The target is a helix-turn-helix protein from Cnuella takakiae.

Target sequence: MNPNAEKIHFKDEASLKSIGQKIRAARKQNGLTIAALAFKCGVDDSQIGRMERGETNFTILSLLQVAHHLSTDPKELLP

Starting antibody Fv, numbered sequentially along each chain: VH: EVQLQESGPSLVKPSQTLSLTCSVTGDSITSGAWSWIRKFPGNKLEYMGYINYSGKTLYHPSLKSRISITRDTSKNQHYLQLSSVTTEDTATYYCANLLKNYWGEGTLVTVSA VL: DIVLTQSPATLSVTPGDSVSLSCRASQSVEIVLHWYQQKSHESPRLLIKYATTLVSGIPSRFSGSGSGTDFTLSINSVETEDFGMYFCQQLGSDLDTFGGGTKLEIK

Structure prediction before any mutation:
């Protein structure tokens, strides 16, 4: 991104919800509670909850961390 | 290469307990959740339940009074017990890890007098 | 408990036909619905994940669509190897459930 250009604000609530739904499904298939996944990732429960509901534009590294602890390919979580 | 293999008796009498073993090679049962699914003669599938990495279980409500899923991590095996069986429990039983798309070959269990 | 109703129960077709199989959920499962194929004496084979994502190695003639409560598996130009049972599976609730299946058979 060119730091001197007018910043284009990208919003894609549908993609964030899709990713969140996949995270929740993978978490449930691992038999993990939100609290257990949060503990594994070193974040608080509310962060996992917001990701699952599509309520946060989390970083790519946050997604990779979640995928790691769910033993799932992060590409499968993307839309 | 991950392999799941079901084993156990192919014939069980009504009112007895159906007991099956899932032997897993190539991955550890302490990773993820490991499930039992059955297919009835009419080609209908039923998800029965799982045992997860910590030994916690979740069961289909219709089976909750009769089902037990356990494991032996030293043998890398998990087990299905279904008590008080009737002829309606005749099915092919599969063990699986659904997230990783691992399926056993299935074993037919017939419940007959 | 989420009920998945698949229709039709049986679909008789000639190779080369294009078909659509329906799965309807009793309540929303969002996009968390998978499609499986099962041939006689085989384990279920995963075709589509999350309503629309084609699994690696599955032919591109298979596709999935839908969200919420109404889902469709489409097979464009059915081949002889495609005959068998097709199941939808939801993972949107705490307990996974399967649909009753659709049998795809040769006319």
């Amino acid at each position: 991104m060119n730091p001197n250009a007018e910043k284009i604000h990208f919003k894609d609530e549908a993609s964030l919800k899709s990713i969140g739904q996949k995270i929740r499904a993978a978490r449930k298939q691992n038999g993990l509670t939100i609290a257990a996944l949060a503990f594994k990732c070193g974040v608080d429960d509310s962060q996992i909850g917001r990701m699952e509901r599509g309520e946060t534009n989390f970083t790519i590294l946050s997604l990779l961390q979640v995928a790691h602890h769910l033993s799932t390919d992060p590409k499968e979580l993307l839309p | 290469e991950v392999q799941l293999q079901e084993s156990g008796p192919s014939l069980v009498k009504p009112s007895q307990t159906l007991s099956l073993t899932c032997s897993v090679t190539g991955d550890s049962i302490t990773s993820g959740a490991w499930s039992w699914i059955r297919k009835f003669p009419g080609n209908k599938l039923e998800y029965m339940g799982y045992i997860n990495y910590s030994g916690k279980t979740l069961y289909h409500p219709s089976l909750k009074s009769r089902i037990s899923i356990t494991r032996d991590t030293s043998k890398n095996q998990h087990y299905l017990q279904l008590s008080s069986v009737t002829t309606e429990d005749t099915a092919t039983y599969y063990c699986a890890n659904l997230l990783k798309n691992y399926w056993g070959e299935g074993t037919l269990v017939t419940v007959s007098a | 408990d989420i009920v998945l109703t698949q229709s039709p129960a049986t679909l008789s077709v000639t190779p080369g036909d294009s078909v659509s199989l329906s799965c309807r959920a009793s309540q929303s499962v969002e996009i968390v619905l998978h499609w499986y194929q099962q041939k006689s004496h085989e384990s279920p084979r995963l075709l589509i994940k999350y309503a629309t994502t084609l699994v690696s190695g599955i032919p591109s003639r298979f596709s999935g669509s839908g969200s919420g409560t109404d889902f469709t598996l489409s097979i464009n130009s059915v081949e002889t190897e495609d005959f068998g049972m097709y199941f939808c599976q939801q993972l949107g609730s705490d307990l996974d459930t399967f649909g009753g299946g659709t049998k795809l058979e040769i006319k």

All structures and binding effects here are model predictions, not experimental findings.

The first variant, VH Gly32Arg, was predicted to leave binding about the same. The CDR-H1 glycine had only grazed the target's Asn30, whereas arginine reached out to hydrogen-bond with target Ser71. That bond brought no evident gain, and the starting design remained the incumbent.

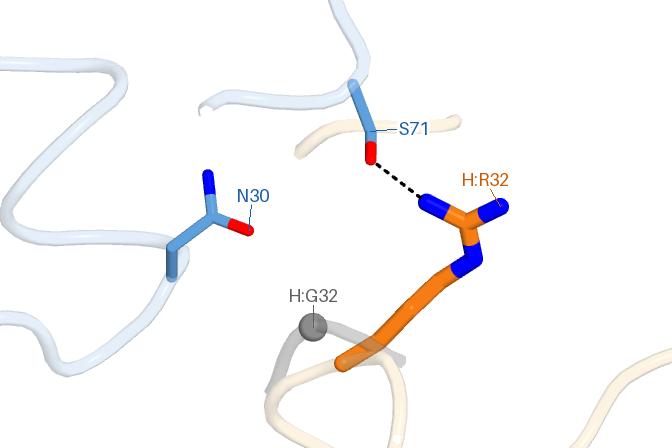
VH Gly32Arg near target Asn30 and Ser71, with the old side chain gray, the new one orange and target residues blue. Dashes in these pictures mark polar contacts in a single prediction; some don't hold up in repeat predictions, and the text doesn't count them.

VL Ile31Leu, in CDR-L1, was predicted to weaken binding. Isoleucine had rested against Ser18, Gln21 and Lys22 on a target helix, and with leucine the complex could not be placed reliably. Since the two differ only in branching, shape may matter here.

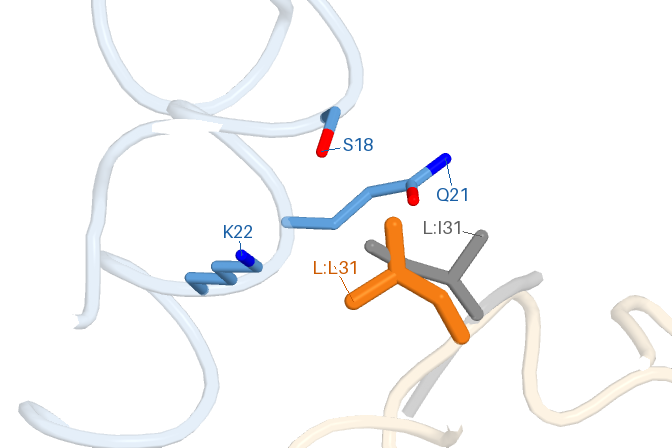
VL Ile31Leu beside target Ser18, Gln21 and Lys22.

Combining VH Leu98Trp, VL Glu30Asp and VL Ser93Lys was predicted to diminish binding sharply. VL Glu30 had packed against target Gln21, while VH Leu98 and VL Ser93 brushed target Gln29 and Lys28, respectively. The variant gave no dependable structure. A bulky tryptophan, a shorter acid or a positive charge near Lys28 could each have contributed.

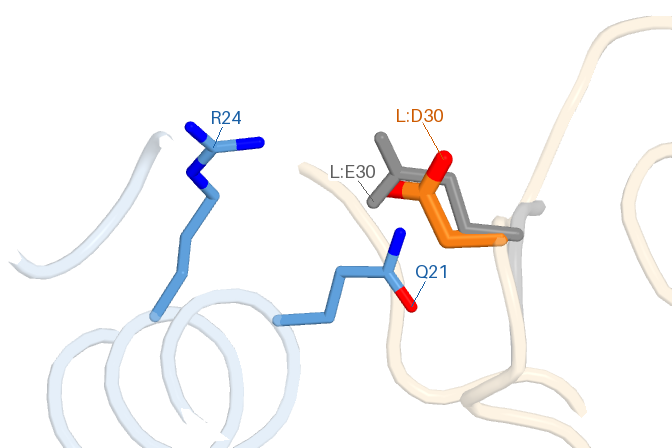
VL Glu30Asp with target Gln21 and Arg24.

Weaker binding was predicted for VL Ile31Ser. Small, polar serine offers little to replace isoleucine's packing on target Ser18, Gln21 and Lys22, although the binding mode was too uncertain to confirm this. With leucine also losing, the site appeared to prefer isoleucine's particular contour, and it stayed.

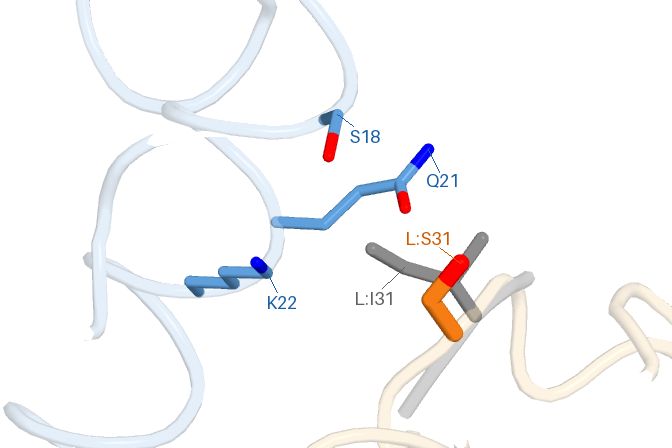
VL Ile31Ser next to target Ser18, Gln21 and Lys22.

VH Gly32Ser was predicted to strengthen binding and became the incumbent. Serine, like glycine, made only glancing contact with target Asn30, so the contacts did not explain the gain.

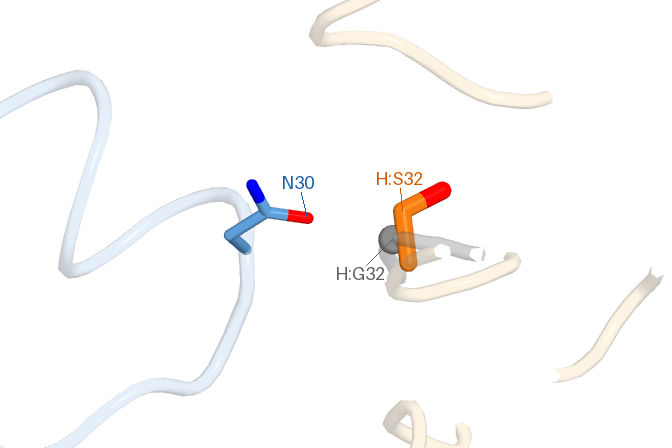
VH Gly32Ser alongside target Asn30.

In CDR-H2, VH Tyr53Val was predicted to weaken binding greatly. The tyrosine had lain against Leu32 in a target loop, and the valine variant had no trustworthy docked arrangement. Valine is hydrophobic too, but probably too small to replace a broad aromatic ring.

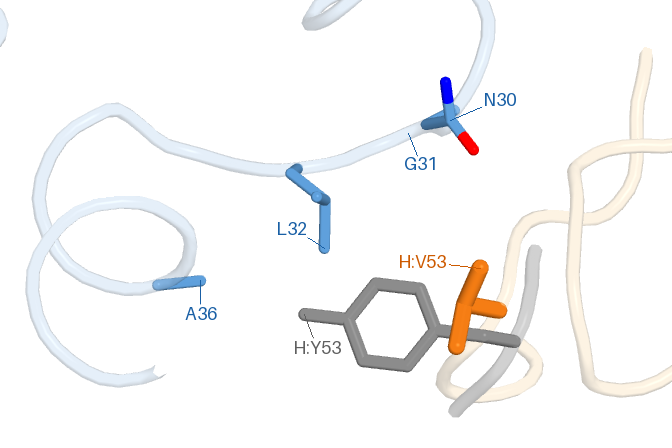
VH Tyr53Val with target Asn30, Gly31, Leu32 and Ala36.

A boost in binding was predicted for VH Leu99Asn, in CDR-H3. Leucine had packed on target Ala26, Gln29 and Asn30. Asparagine gave up Ala26, kept the other two, and added hydrogen bonds to Asn30 and the backbone of target Leu70 and Ser71. Its amide can both donate and accept hydrogen bonds, which likely suited this polar patch. It joined VH Ser32 in the new incumbent.

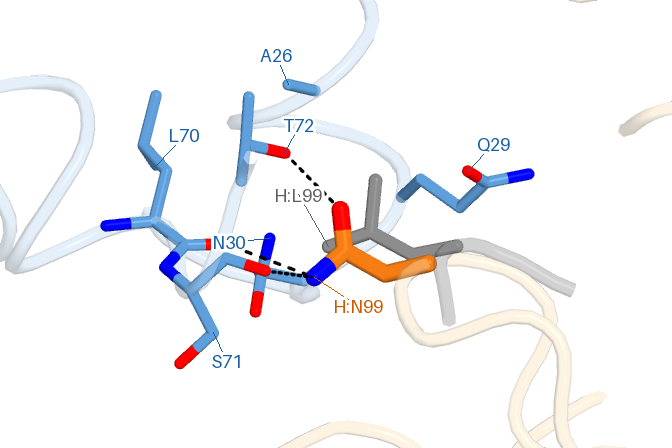
VH Leu99Asn among target Ala26, Gln29, Asn30, Leu70, Ser71 and Thr72.

The next variant carried VH Lys100Tyr, VL Tyr50Asp and VL Leu91His, and was predicted to diminish binding severely. The original residues had packed against target Ser71, Lys22 and Gln29, respectively. With all three changed and no reliable model of the complex, the loss could not be traced to any one mutation.

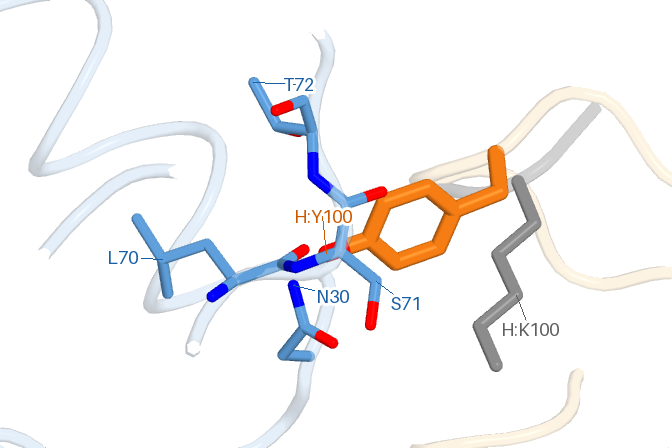
VH Lys100Tyr near target Asn30, Leu70, Ser71 and Thr72, with the variant overlaid on the earlier design's pose.

VH Tyr53Val, now on the incumbent containing VH Asn99, was again predicted to weaken binding greatly. Tyrosine had covered both Gly31 and Leu32 of the target, but valine reached only Leu32. That smaller footprint supported the idea that this loop needs a broad side chain against it.

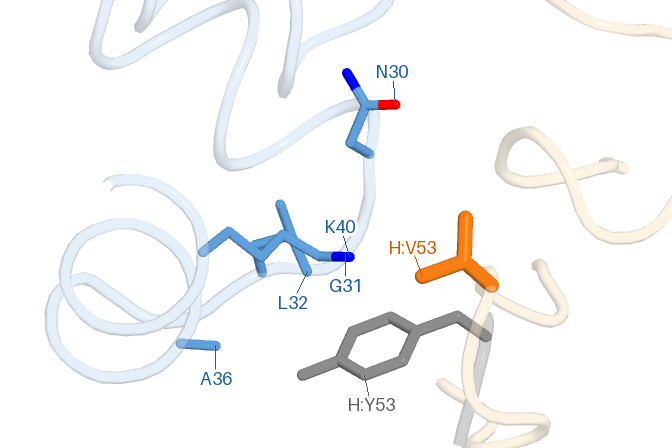
VH Tyr53Val with target Asn30, Gly31, Leu32, Ala36 and Lys40.

Removing a hydroxyl from CDR-H2 with VH Tyr50Phe was predicted to diminish binding. Both rings packed on target Gly31, so the contacts left the difference unexplained, and tyrosine was retained.

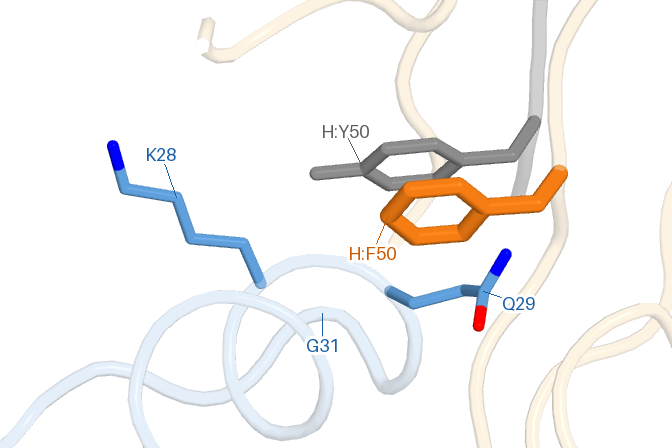
VH Tyr50Phe beside target Lys28, Gln29 and Gly31.

Together, VH Tyr53His, VH Asn99His and VL Tyr50Arg were predicted to weaken binding markedly. The mutations put at risk the packing on target Gly31 and Leu32, the asparagine's hydrogen bonds, and the contact with target Lys22, where arginine could introduce repulsion. The complex was too uncertain to show which mattered.

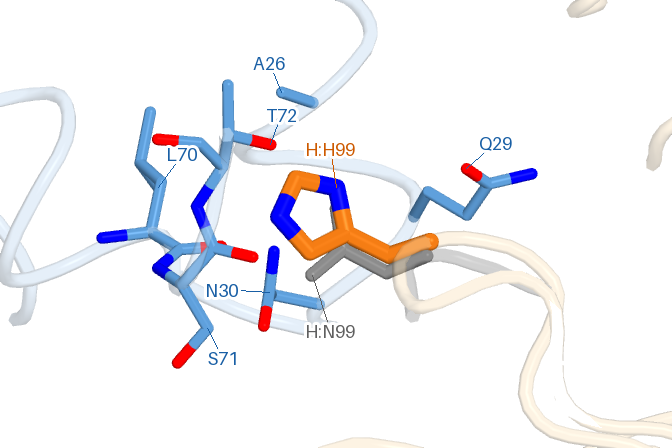
VH Asn99His near target Ala26, Gln29, Asn30, Leu70, Ser71 and Thr72, with the variant superimposed on the earlier design's pose.

VL Gly92Arg, in CDR-L3, was predicted to boost binding and was carried forward. Glycine had scarcely met target Lys28. The new residue formed backbone hydrogen bonds with target Arg24 and Lys28, and neighboring VL Ser93 gained one with Lys28. These bonds may have outweighed the cost of bringing a positive charge close to Arg24.

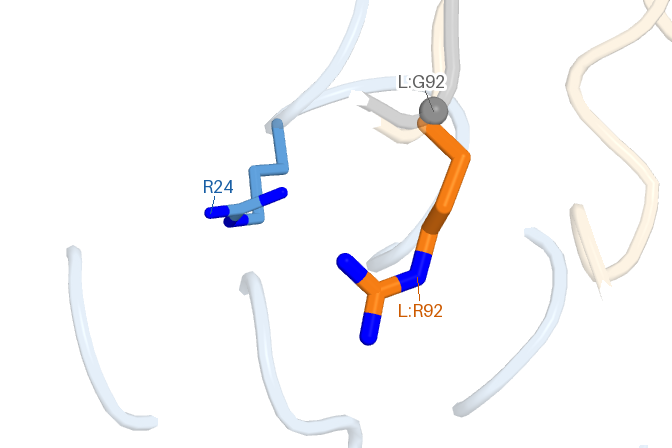
VL Gly92Arg next to target Arg24.

Stronger binding was predicted when the reversion VH Ser32Gly was combined with VH Ser54Ala and VL Thr52Ser. VH Ser32 had by then acquired a hydrogen bond to target Asn30, which glycine traded for a faint touch. The other two positions, in CDR-H2 and CDR-L2, had no consistent target contact before or after. The contacts did not account for the gain, and all three mutations entered the incumbent together.

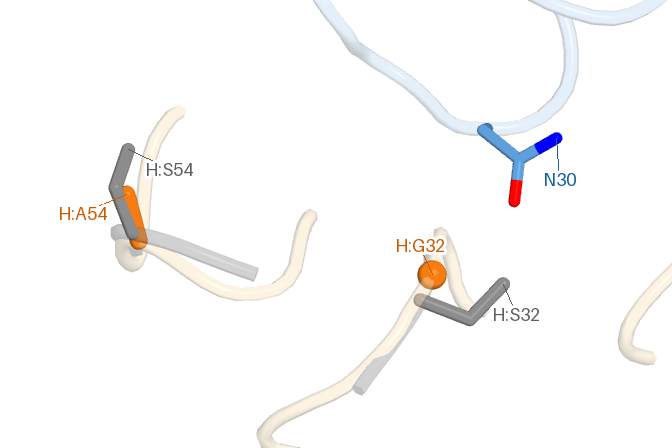
VH Ser32Gly and VH Ser54Ala, with target Asn30.

VH Gly32Asn, VH Leu98Ser and VH Asn99Pro were jointly predicted to diminish binding steeply. VH Asn32 only skimmed target Gln29 and Asn30, and VH Ser98 lost leucine's packing on Gln29. Proline still touched Gln29 but, lacking a hydrogen-bond donor, dropped the bonds to target Asn30 and Leu70.

Nearby contacts shifted too. VH Asn97 and Lys100 gained hydrogen bonds and VH Tyr53 gained packing, while VH Ala33, VH Tyr50 and VL Val32 each lost a packing contact. The new interactions apparently could not compensate.

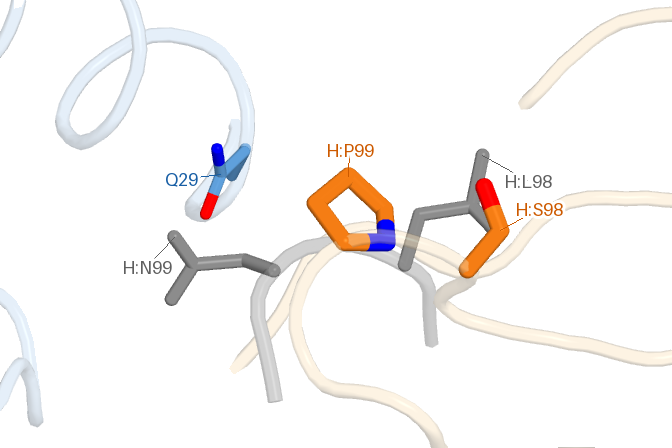
VH Asn99Pro and VH Leu98Ser at target Gln29, with the old binder overlaid on the new pose.

VH Gly32Glu was predicted to weaken binding. Where glycine had grazed target Asn30, glutamate grazed Asn30 and Ser71, and across the interface VL Asp96 lost its hydrogen bond to target Gln29. Since arginine had been tolerated in the starting design, length alone seemed an unlikely cause; the negative charge or the lost bond may have mattered more.

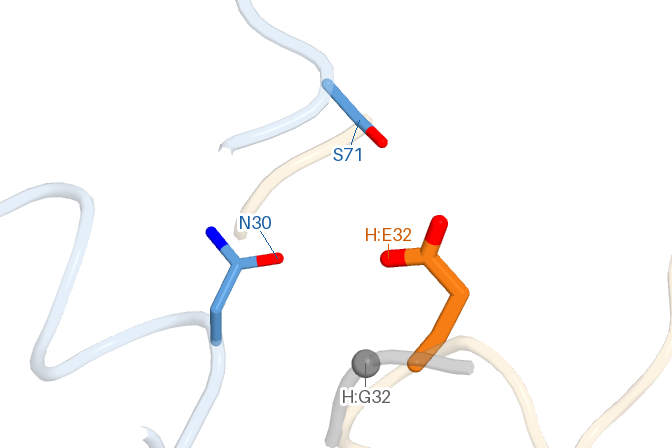
VH Gly32Glu near target Asn30 and Ser71.

A large drop in binding was predicted for VH Ala33Gln, in CDR-H1. Alanine had packed on target Asn30, and glutamine added packing on Gln29 and a hydrogen bond to the Gly31 backbone. However, VH Tyr50, Leu98 and Asn99 lost their packing on target Gly31, Gln29 and Asn30, respectively. The larger side chain seemed to make its contacts by displacing its neighbors.

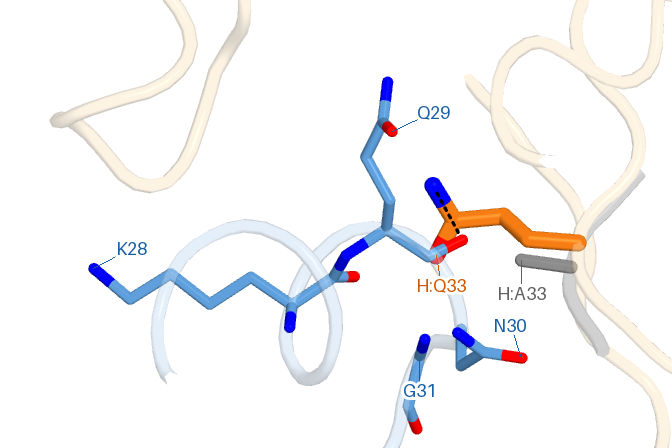
VH Ala33Gln among target Lys28, Gln29, Asn30 and Gly31.

The combination of VH Tyr50Val, VL Ile31Leu and VL Arg92Asp was predicted to weaken binding substantially. It removed the ring on target Gly31, reshaped the contact with Ser18, Gln21 and Lys22, and reversed the charge beside Lys28. No credible complex emerged. VL Ile31Leu had already lost on its own, so the result said little about whether an acid could suit VL position 92.

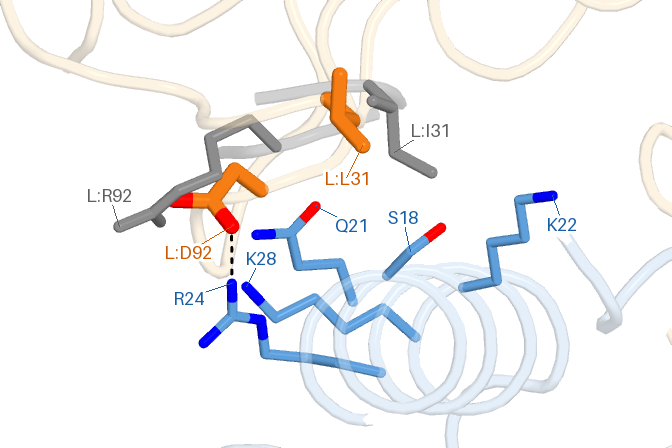
VL Ile31Leu and VL Arg92Asp with target Ser18, Gln21, Lys22, Arg24 and Lys28.

The best design overall carried VH Ser54Ala, VH Leu99Asn, VL Thr52Ser and VL Gly92Arg, with VH position 32 back at glycine. It was predicted to bind far more strongly than the start, through a confidently modelled interface.

Final sequence: VH: EVQLQESGPSLVKPSQTLSLTCSVTGDSITSGAWSWIRKFPGNKLEYMGYINYAGKTLYHPSLKSRISITRDTSKNQHYLQLSSVTTEDTATYYCANLNKNYWGEGTLVTVSA VL: DIVLTQSPATLSVTPGDSVSLSCRASQSVEIVLHWYQQKSHESPRLLIKYASTLVSGIPSRFSGSGSGTDFTLSINSVETEDFGMYFCQQLRSDLDTFGGGTKLEIK

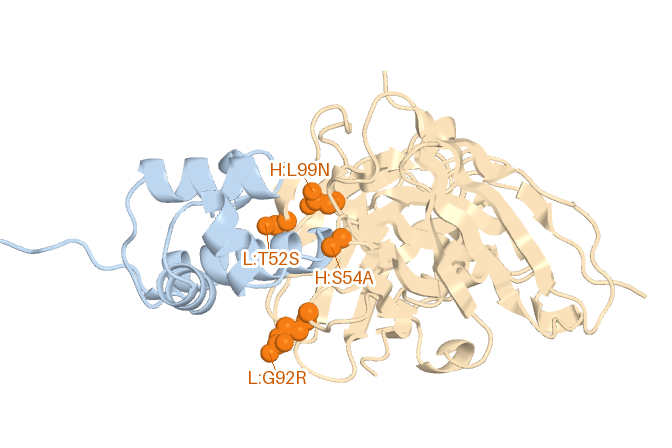
The final complex, with the target pale blue, the binder pale orange and side chains that differ from the start as orange spheres.

Against this target, the predictions favored a small polar amide at VH position 99, packing on target Gln29 and Asn30 and hydrogen-bonding to Asn30 and the Leu70 backbone. They also favored tyrosines at VH positions 50 and 53 over the target's Gly31–Leu32 loop, a compact alanine at VH position 33, and isoleucine at VL position 31 against the helix. Arginine beat glycine at VL position 92, possibly through backbone bonding, despite the positive charge nearby.

Other contacts supported the final model but were never tested singly. VH Leu98 and VL Leu91 packed on target Gln29, which also hydrogen-bonded to VL Asp96. VL Glu30, Val32 and Tyr50 lined the helix, and VH Asn52 bonded to the target's Gly31 backbone. Salt bridges joined VL Asp94 to target Lys28 and VL Lys49 to target Glu76.

The predictions argued against trimming either VH tyrosine, swapping VL Ile31 for leucine or serine, and placing glutamate at VH position 32 or glutamine at VH position 33. New hydrogen bonds appeared most useful when the surrounding packing survived.